User: The target is Gamma-butyrobetaine hydroxylase-like N-terminal domain-containing protein, from Fibrobacterota.

Target sequence: MLQPKKFFRTPDGKLGVEWNDGTRGACSIRDLRCACPCALCVDEHTGVKTLDDSTVSNDIKLVKVQSVGRYAATLSFSDGHSSGIYPYDKLKDLTDLG

Starting antibody Fv: VH: QVQLQESGPGLVKPSETLSLTCTVSGFSVSSNDLHWVRQAPGKGLEWLGVIFQSGFPVYNTPFTSRLTISVDTSKNQFSLKLSSVTAADTAVYYCARPEDYFIAHWGQGTLVTVSS VL: EIVLTQSPDFQSVTPKEKVTITCRASQDVKADLHWYQQKPDQSPKLLIKHVSTLESGIPSRFSGSGSGTDFTLTINSLEAEDAATYYCQQNDFQAATFGQGTKLEIK

The two are predicted to dock like this:
Amino acid sequence: MLQPKKFFRTPDGKLGVEWNDGTRGACSIRDLRCACPCALCVDEHTGVKTLDDSTVSNDIKLVKVQSVGRYAATLSFSDGHSSGIYPYDKLKDLTDLG
Amino acid sequence: QVQLQESGPGLVKPSETLSLTCTVSGFSVSSNDLHWVRQAPGKGLEWLGVIFQSGFPVYNTPFTSRLTISVDTSKNQFSLKLSSVTAADTAVYYCARPEDYFIAHWGQGTLVTVSS
Amino acid sequence: EIVLTQSPDFQSVTPKEKVTITCRASQDVKADLHWYQQKPDQSPKLLIKHVSTLESGIPSRFSGSGSGTDFTLTINSLEAEDAATYYCQQNDFQAATFGQGTKLEIK
């Protein structure tokens, strides 16, 4: 079962993740915010992204990372957005691209 | 030149609300985060909270029920309100501007005394 | 919650001597550890950012080192003007936290 061992901030300001299989990845905070899967950012019926990425500041910061059960985390951002639940397989995909 | 100046009443009665203003110059409140930090006489620095440039505040846990940090973009000012004060809230209060995640620029500080 | 514990709480120091101050974090804070100097009746001043990077205008006798949970501020030839209180501070995805301070006084 894929799970994070550690979340950390990289020297260039990305969210870094060390996974329980020993691999590491990173993702910019803005890319994480723009990929938020919540009903405010993605239409839950159609799956179409409704968030306009141009509304997300380039200076967006990550405020908190909090586990939800054993398979996901909630990310809280400096724009007050905290409604997204990111499954670890989604976080893995996002951090493998970075 | 980046400058920050705290202002407000130097004396506040117990159970009342402490109100401070941070007037800034050399930067815009709409494009910068701001921290509030205090220091009781003879004691260490205590972080109170931050307001992000979005207007979203985050508070230190002990203060979440009493503290409000806000911004007025038309006046280029930040504000702090701390309700239900006691003598333990007597301190020098600083506003401070971060660079990235560390605090780079500090105001002069203003002493607020909570006394009957 | 991350707790920063400094050591010592205070120290009497002699000019020209090497002085070290430690900061221990309750959790791994990576490189998000910073140092501040506060002289009596003054605002804090940033000395060192990201563990070891000197802020502009800070004398080269100051240095920082460490990683993970254990960090050190070093003053490599103390000057009388270095009598002050020193604070470590962290901000790794959480609210900012300060150590309790280390006061240096001249003997």

All structures and effects on binding here are computed, not measured.

With each chain numbered sequentially, what does light-chain Phe93 to Pro do?

Model: It is predicted to diminish binding sharply. In CDR-L3, Phe93 rests against the target's Phe8, Arg9, Leu15 and Leu62, a largely hydrophobic patch. The mutant has no reliable modelled pose, but proline probably covers too little of that patch and may also distort the loop.

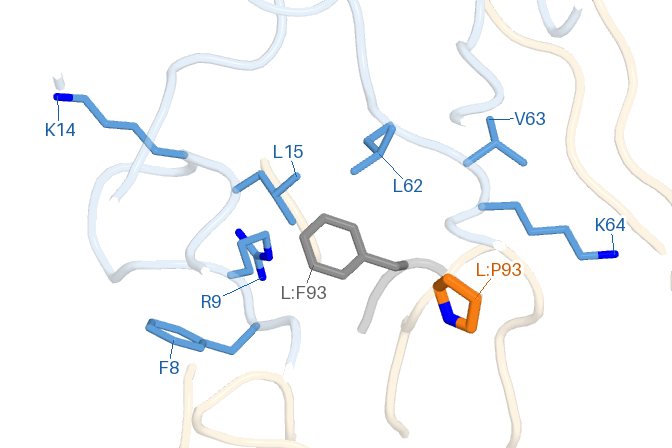
Light-chain Phe93 to Pro is overlaid on the parent's pose, with the old side chain gray, the new one orange, and target residues including Phe8, Arg9, Leu15 and Leu62 blue. Only one of the repeated predictions is pictured each time, with dashes for its possible hydrogen bonds; the text follows the consensus of the predictions, so the two can differ.

User: What about heavy-chain Ser54 to Lys?

Model: This substitution is predicted to destabilize the complex greatly. Ser54, in CDR-H2, hydrogen-bonds to the backbone of target Ser78. Where the lysine would sit is uncertain, though such a long, charged side chain seems unlikely to reproduce a bond made by a small one.

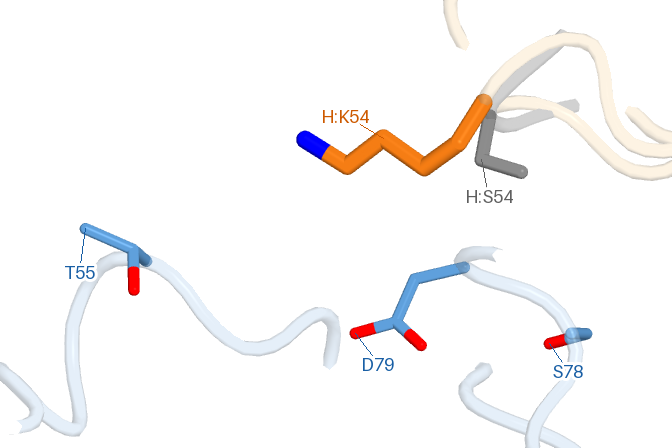
Heavy-chain Ser54 to Lys is shown with target Thr55, Ser78 and Asp79.

User: And heavy-chain Phe52 to Tyr together with heavy-chain Tyr101 to Asn?

Model: The pair is predicted to diminish binding. In the parent sequence, Phe52 of CDR-H2 lies against target Lys61, Val63 and Ser78, while Tyr101 of CDR-H3 meets target Arg9 and Lys61. The added hydroxyl at 52 or the missing ring at 101 could be responsible, but the two change together and no dependable pose emerges.

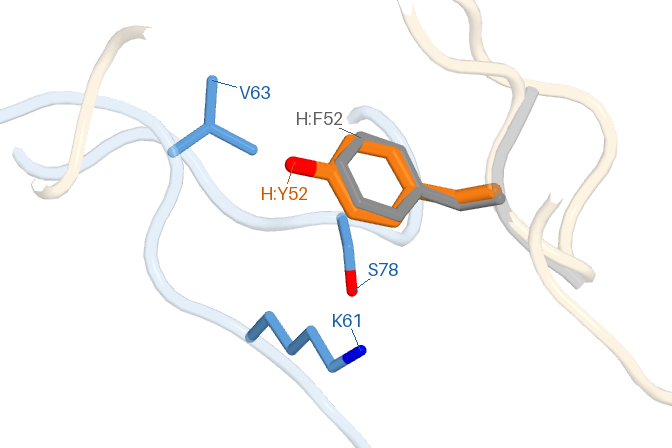
Heavy-chain Phe52 to Tyr appears beside target Lys61, Val63 and Ser78.

User: How does heavy-chain Phe52 to Leu fare?

Model: It is predicted to diminish binding severely. The mutant cannot be placed on the target with confidence. Since leucine is also hydrophobic, the surface formed by target Lys61, Val63 and Ser78 may need the reach and flat face of a ring.

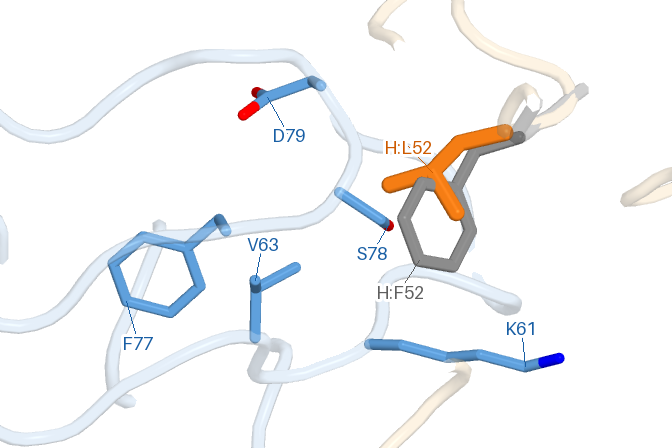
Heavy-chain Phe52 to Leu is laid onto the parent's pose near target Lys61, Val63 and Ser78.

User: What happens with light-chain Asp32 to Tyr?

Model: The change is predicted to destabilize the complex strongly. Asp32, in CDR-L1, forms a salt bridge with target Arg9, which neutral tyrosine cannot do. Lost charge and added bulk are both plausible causes, although the mutant's pose is unresolved.

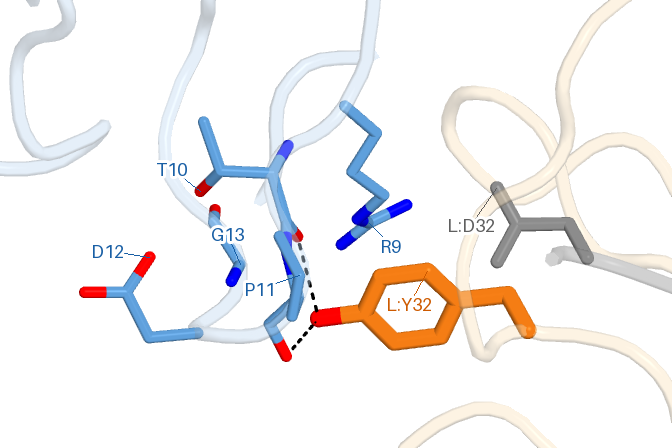
Light-chain Asp32 to Tyr is drawn with target Arg9 through Gly13.

User: Suppose heavy-chain Phe52 to Asp is combined with light-chain Phe93 to Tyr.

Model: Together they are predicted to diminish binding greatly. Both phenylalanines cover partly nonpolar target surface, including Val63 for the first and Leu15 and Leu62 for the second. Burying a carboxylate or a hydroxyl there could be costly. No trustworthy pose shows this, however, and neither substitution can be blamed individually.

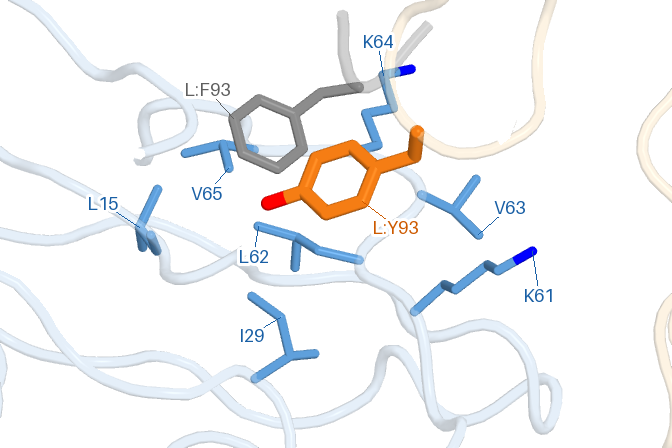
Light-chain Phe93 to Tyr is superimposed on the parent's pose among target residues including Leu15, Leu62, Val63 and Val65.

User: What does light-chain Lys30 to Glu do?

Model: It is predicted to boost binding greatly, and this mutant becomes the parent sequence. Lys30, in CDR-L1, touches target Phe8 but holds a positive charge near target Lys6. Glutamate lies against both residues and forms salt bridges with target Lys6 and Arg24. Turning repulsion into attraction probably outweighs its closeness to the target's negative Glu18.

Elsewhere, heavy-chain Tyr101 gains contact with target Gly13, light-chain His50 with target Pro11, and light-chain Phe93 with target Val65. The backbone of heavy-chain Asp100 loses its hydrogen bond to target Lys61.

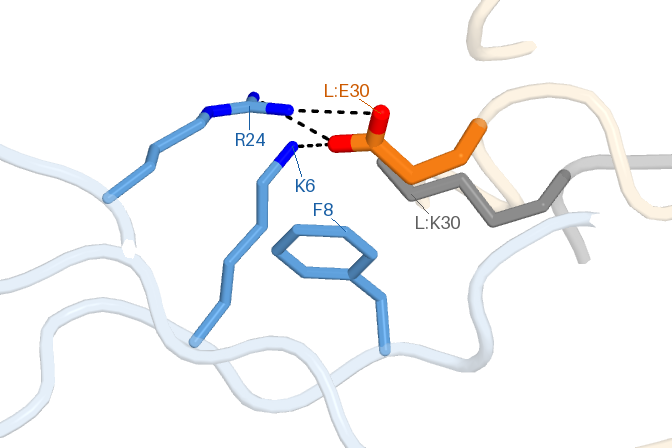
Light-chain Lys30 to Glu is shown with target Lys6, Phe8 and Arg24.

User: On that parent, what about heavy-chain Phe56 to Arg?

Model: Arginine here is predicted to destabilize the complex severely. The CDR-H2 phenylalanine lies across target Ser78, Asp79 and Gly80. Arginine keeps only Gly80 of these, while reaching target Val63 and hydrogen-bonding to the backbone of target Phe77. Heavy-chain Val58 loses its own contact with Val63, among other losses. Even with new light-chain hydrogen bonds to target Arg9 and Pro11, the polar gains apparently cannot replace the ring's packing.

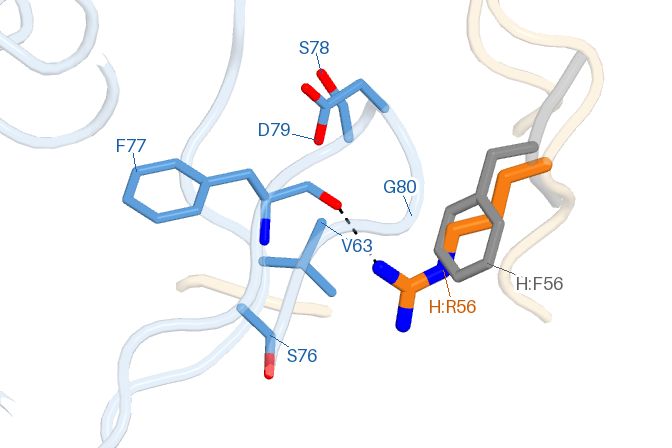
Heavy-chain Phe56 to Arg appears with target Val63 and Ser76 through Gly80.

User: And heavy-chain Phe56 to Ser?

Model: This too is predicted to diminish binding sharply. Serine only grazes target Ser78, Asp79 and Gly80, and light-chain Gln94 loses contact with target Lys61, though target Arg9 picks up interactions elsewhere. With both a long and a short polar replacement faring badly, this target loop seems to prefer a broad aromatic cover.

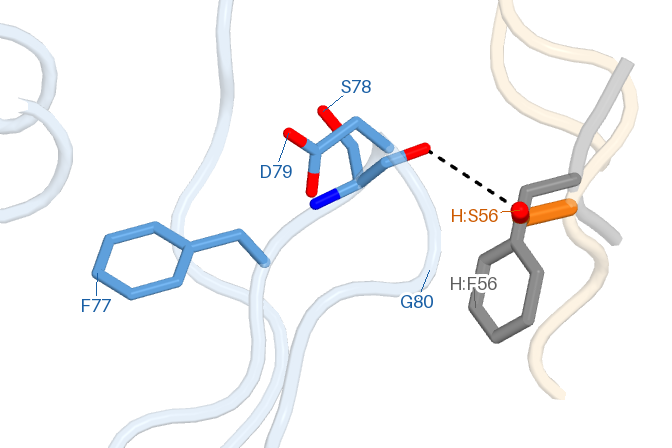
Heavy-chain Phe56 to Ser is drawn beside target Phe77 through Gly80.

User: What is the effect of heavy-chain Phe52 to Val?

Model: It is predicted to destabilize the complex greatly. Valine still meets target Ser78 but no longer reaches Lys61 or Val63. Heavy-chain Tyr101 also loses target Lys61 and Gly13, and light-chain His50 loses target Pro11. As with leucine, a smaller aliphatic group appears insufficient, and the ring may help seat neighboring loops.

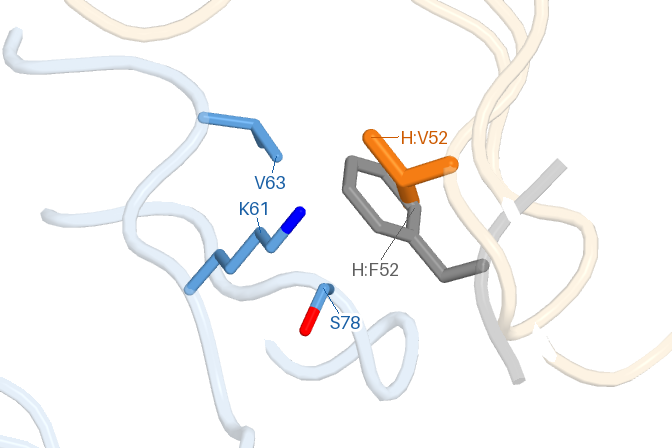
Heavy-chain Phe52 to Val is shown with target Lys61, Val63 and Ser78.

User: How about heavy-chain Gln53 to Asn with heavy-chain Tyr101 to Gln?

Model: This mutant is predicted to leave binding about unchanged, so the parent sequence stays. Gln53, in CDR-H2, only brushes target Ser57 and Asp59, whereas asparagine hydrogen-bonds to Asp59. Glutamine at 101 keeps the contact with target Arg9 but gives up Gly13 and Lys61. The salt bridge between light-chain Asp32 and target Arg9 also disappears. Gains and losses may cancel, or each substitution may matter little.

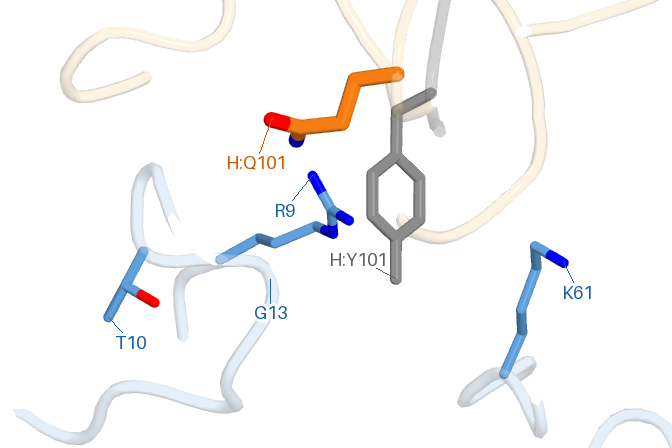
Heavy-chain Tyr101 to Gln appears with target Arg9, Thr10, Gly13 and Lys61.

User: What comes of light-chain Ala31 to Glu plus light-chain Gln94 to Glu?

Model: The pair is predicted to stabilize the complex, and both substitutions enter the parent sequence. In CDR-L1, Ala31 has no consistent target contact, and glutamate there merely skims target Pro11. In CDR-L3, Glu94 preserves glutamine's packing against target Lys61 and adds a salt bridge to target Arg9. Heavy-chain Tyr101 also gains a backbone hydrogen bond to target Arg9 and contact with Asp12, while light-chain Phe93 reaches target Val63. An acid between two basic residues is the likelier explanation, but neither substitution is tested alone.

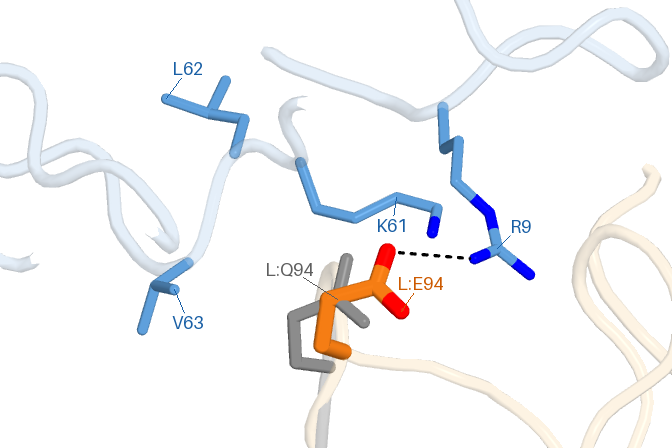
Light-chain Gln94 to Glu is drawn with target Arg9, Lys61, Leu62 and Val63.

User: What does heavy-chain Ser54 to His do?

Model: It is predicted to diminish binding. Serine's hydrogen bond to the backbone of target Ser78 is lost, and histidine makes only glancing contact with target Ser57. Heavy-chain Tyr101 also slips off target Asp12. Taken with the lysine mutant, this suggests that position 54 suits a small hydrogen-bonding side chain.

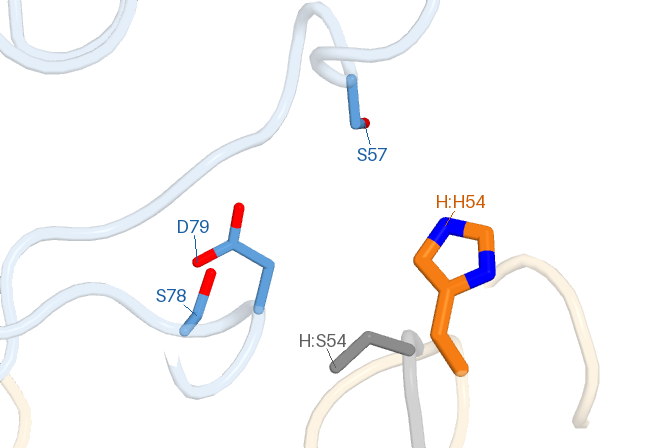
Heavy-chain Ser54 to His is shown near target Ser57, Ser78 and Asp79.

User: And heavy-chain Pro98 to Glu?

Model: This substitution is predicted to boost binding and is carried into the parent sequence. Pro98, in CDR-H3, makes no lasting contact with the target, whereas glutamate forms a salt bridge with target Lys61. That lysine also pairs with heavy-chain Asp33, so a second acid plausibly holds it more firmly. Meanwhile, light-chain Phe93 gains packing against target Phe7 and Arg9, and light-chain Asn91 loses a hydrogen bond to that arginine.

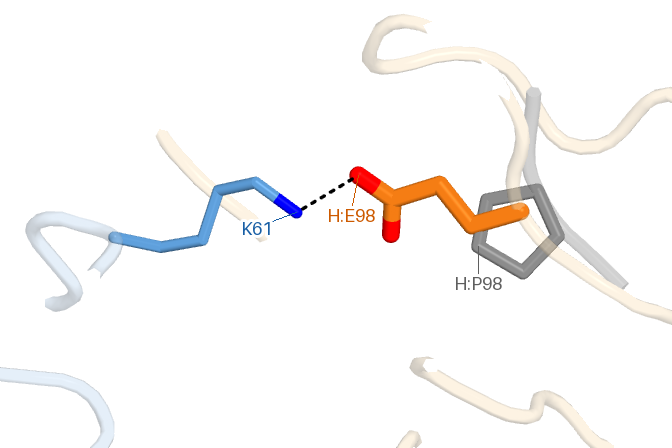
Heavy-chain Pro98 to Glu appears with target Lys61.

User: How does light-chain Asp32 to Trp fare?

Model: It is predicted to destabilize the complex. In this parent, Asp32 hardly contacts target Arg9, while tryptophan hydrogen-bonds to that residue's backbone and lies along target Arg9, Thr10 and Pro11. However, light-chain Glu30 loses its salt bridge to target Arg24, and heavy-chain Tyr101 loses its backbone hydrogen bond to target Arg9. A bulky ring here may disturb more than it adds, which would also fit the tyrosine mutant.

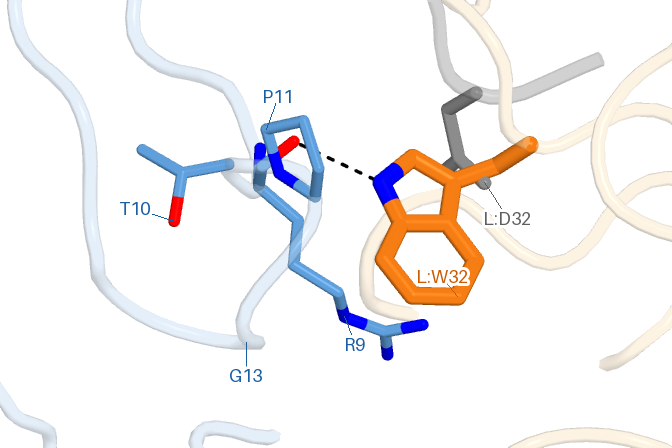
Light-chain Asp32 to Trp is drawn with target Arg9, Thr10, Pro11 and Gly13.

User: Which design is best overall, and what does this target want from a binder?

Model: The best combines light-chain Lys30 to Glu, Ala31 to Glu and Gln94 to Glu with heavy-chain Pro98 to Glu. This set is predicted to boost binding greatly over the start, and its interface is modelled with confidence.

Final sequence: VH: QVQLQESGPGLVKPSETLSLTCTVSGFSVSSNDLHWVRQAPGKGLEWLGVIFQSGFPVYNTPFTSRLTISVDTSKNQFSLKLSSVTAADTAVYYCAREEDYFIAHWGQGTLVTVSS VL: EIVLTQSPDFQSVTPKEKVTITCRASQDVEEDLHWYQQKPDQSPKLLIKHVSTLESGIPSRFSGSGSGTDFTLTINSLEAEDAATYYCQQNDFEAATFGQGTKLEIK

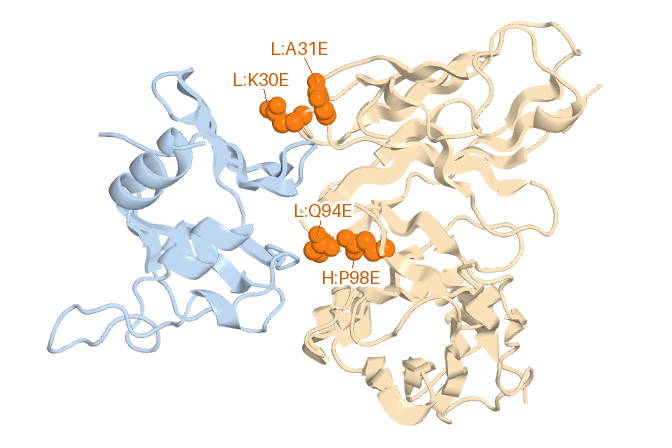
The whole final complex is shown with the target pale blue, the binder pale orange, and side chains that differ from the start as orange spheres.

The predictions favor acids facing the target's basic residues. Light-chain Asp28 and Glu30 pair with target Lys6, and Glu30 also with target Arg24. Light-chain Glu94 pairs with target Arg9, and heavy-chain Asp33 and Glu98 with target Lys61.

They also favor aromatic packing: light-chain Phe93 on the patch around target Phe8, Leu15 and Leu62, heavy-chain Phe52 against target Lys61, Val63 and Ser78, and heavy-chain Phe56 over target Ser78 to Gly80. Small heavy-chain Ser54 supplies a hydrogen bond to that loop's backbone. Heavy-chain Tyr101 makes broad contact, though the need for its ring is less clear.

They argue against a positive charge at light-chain 30, proline at light-chain 93, nonaromatic residues at heavy-chain 52 or 56, and bulky side chains at heavy-chain 54 or light-chain 32, even when the replacement makes new contacts of its own.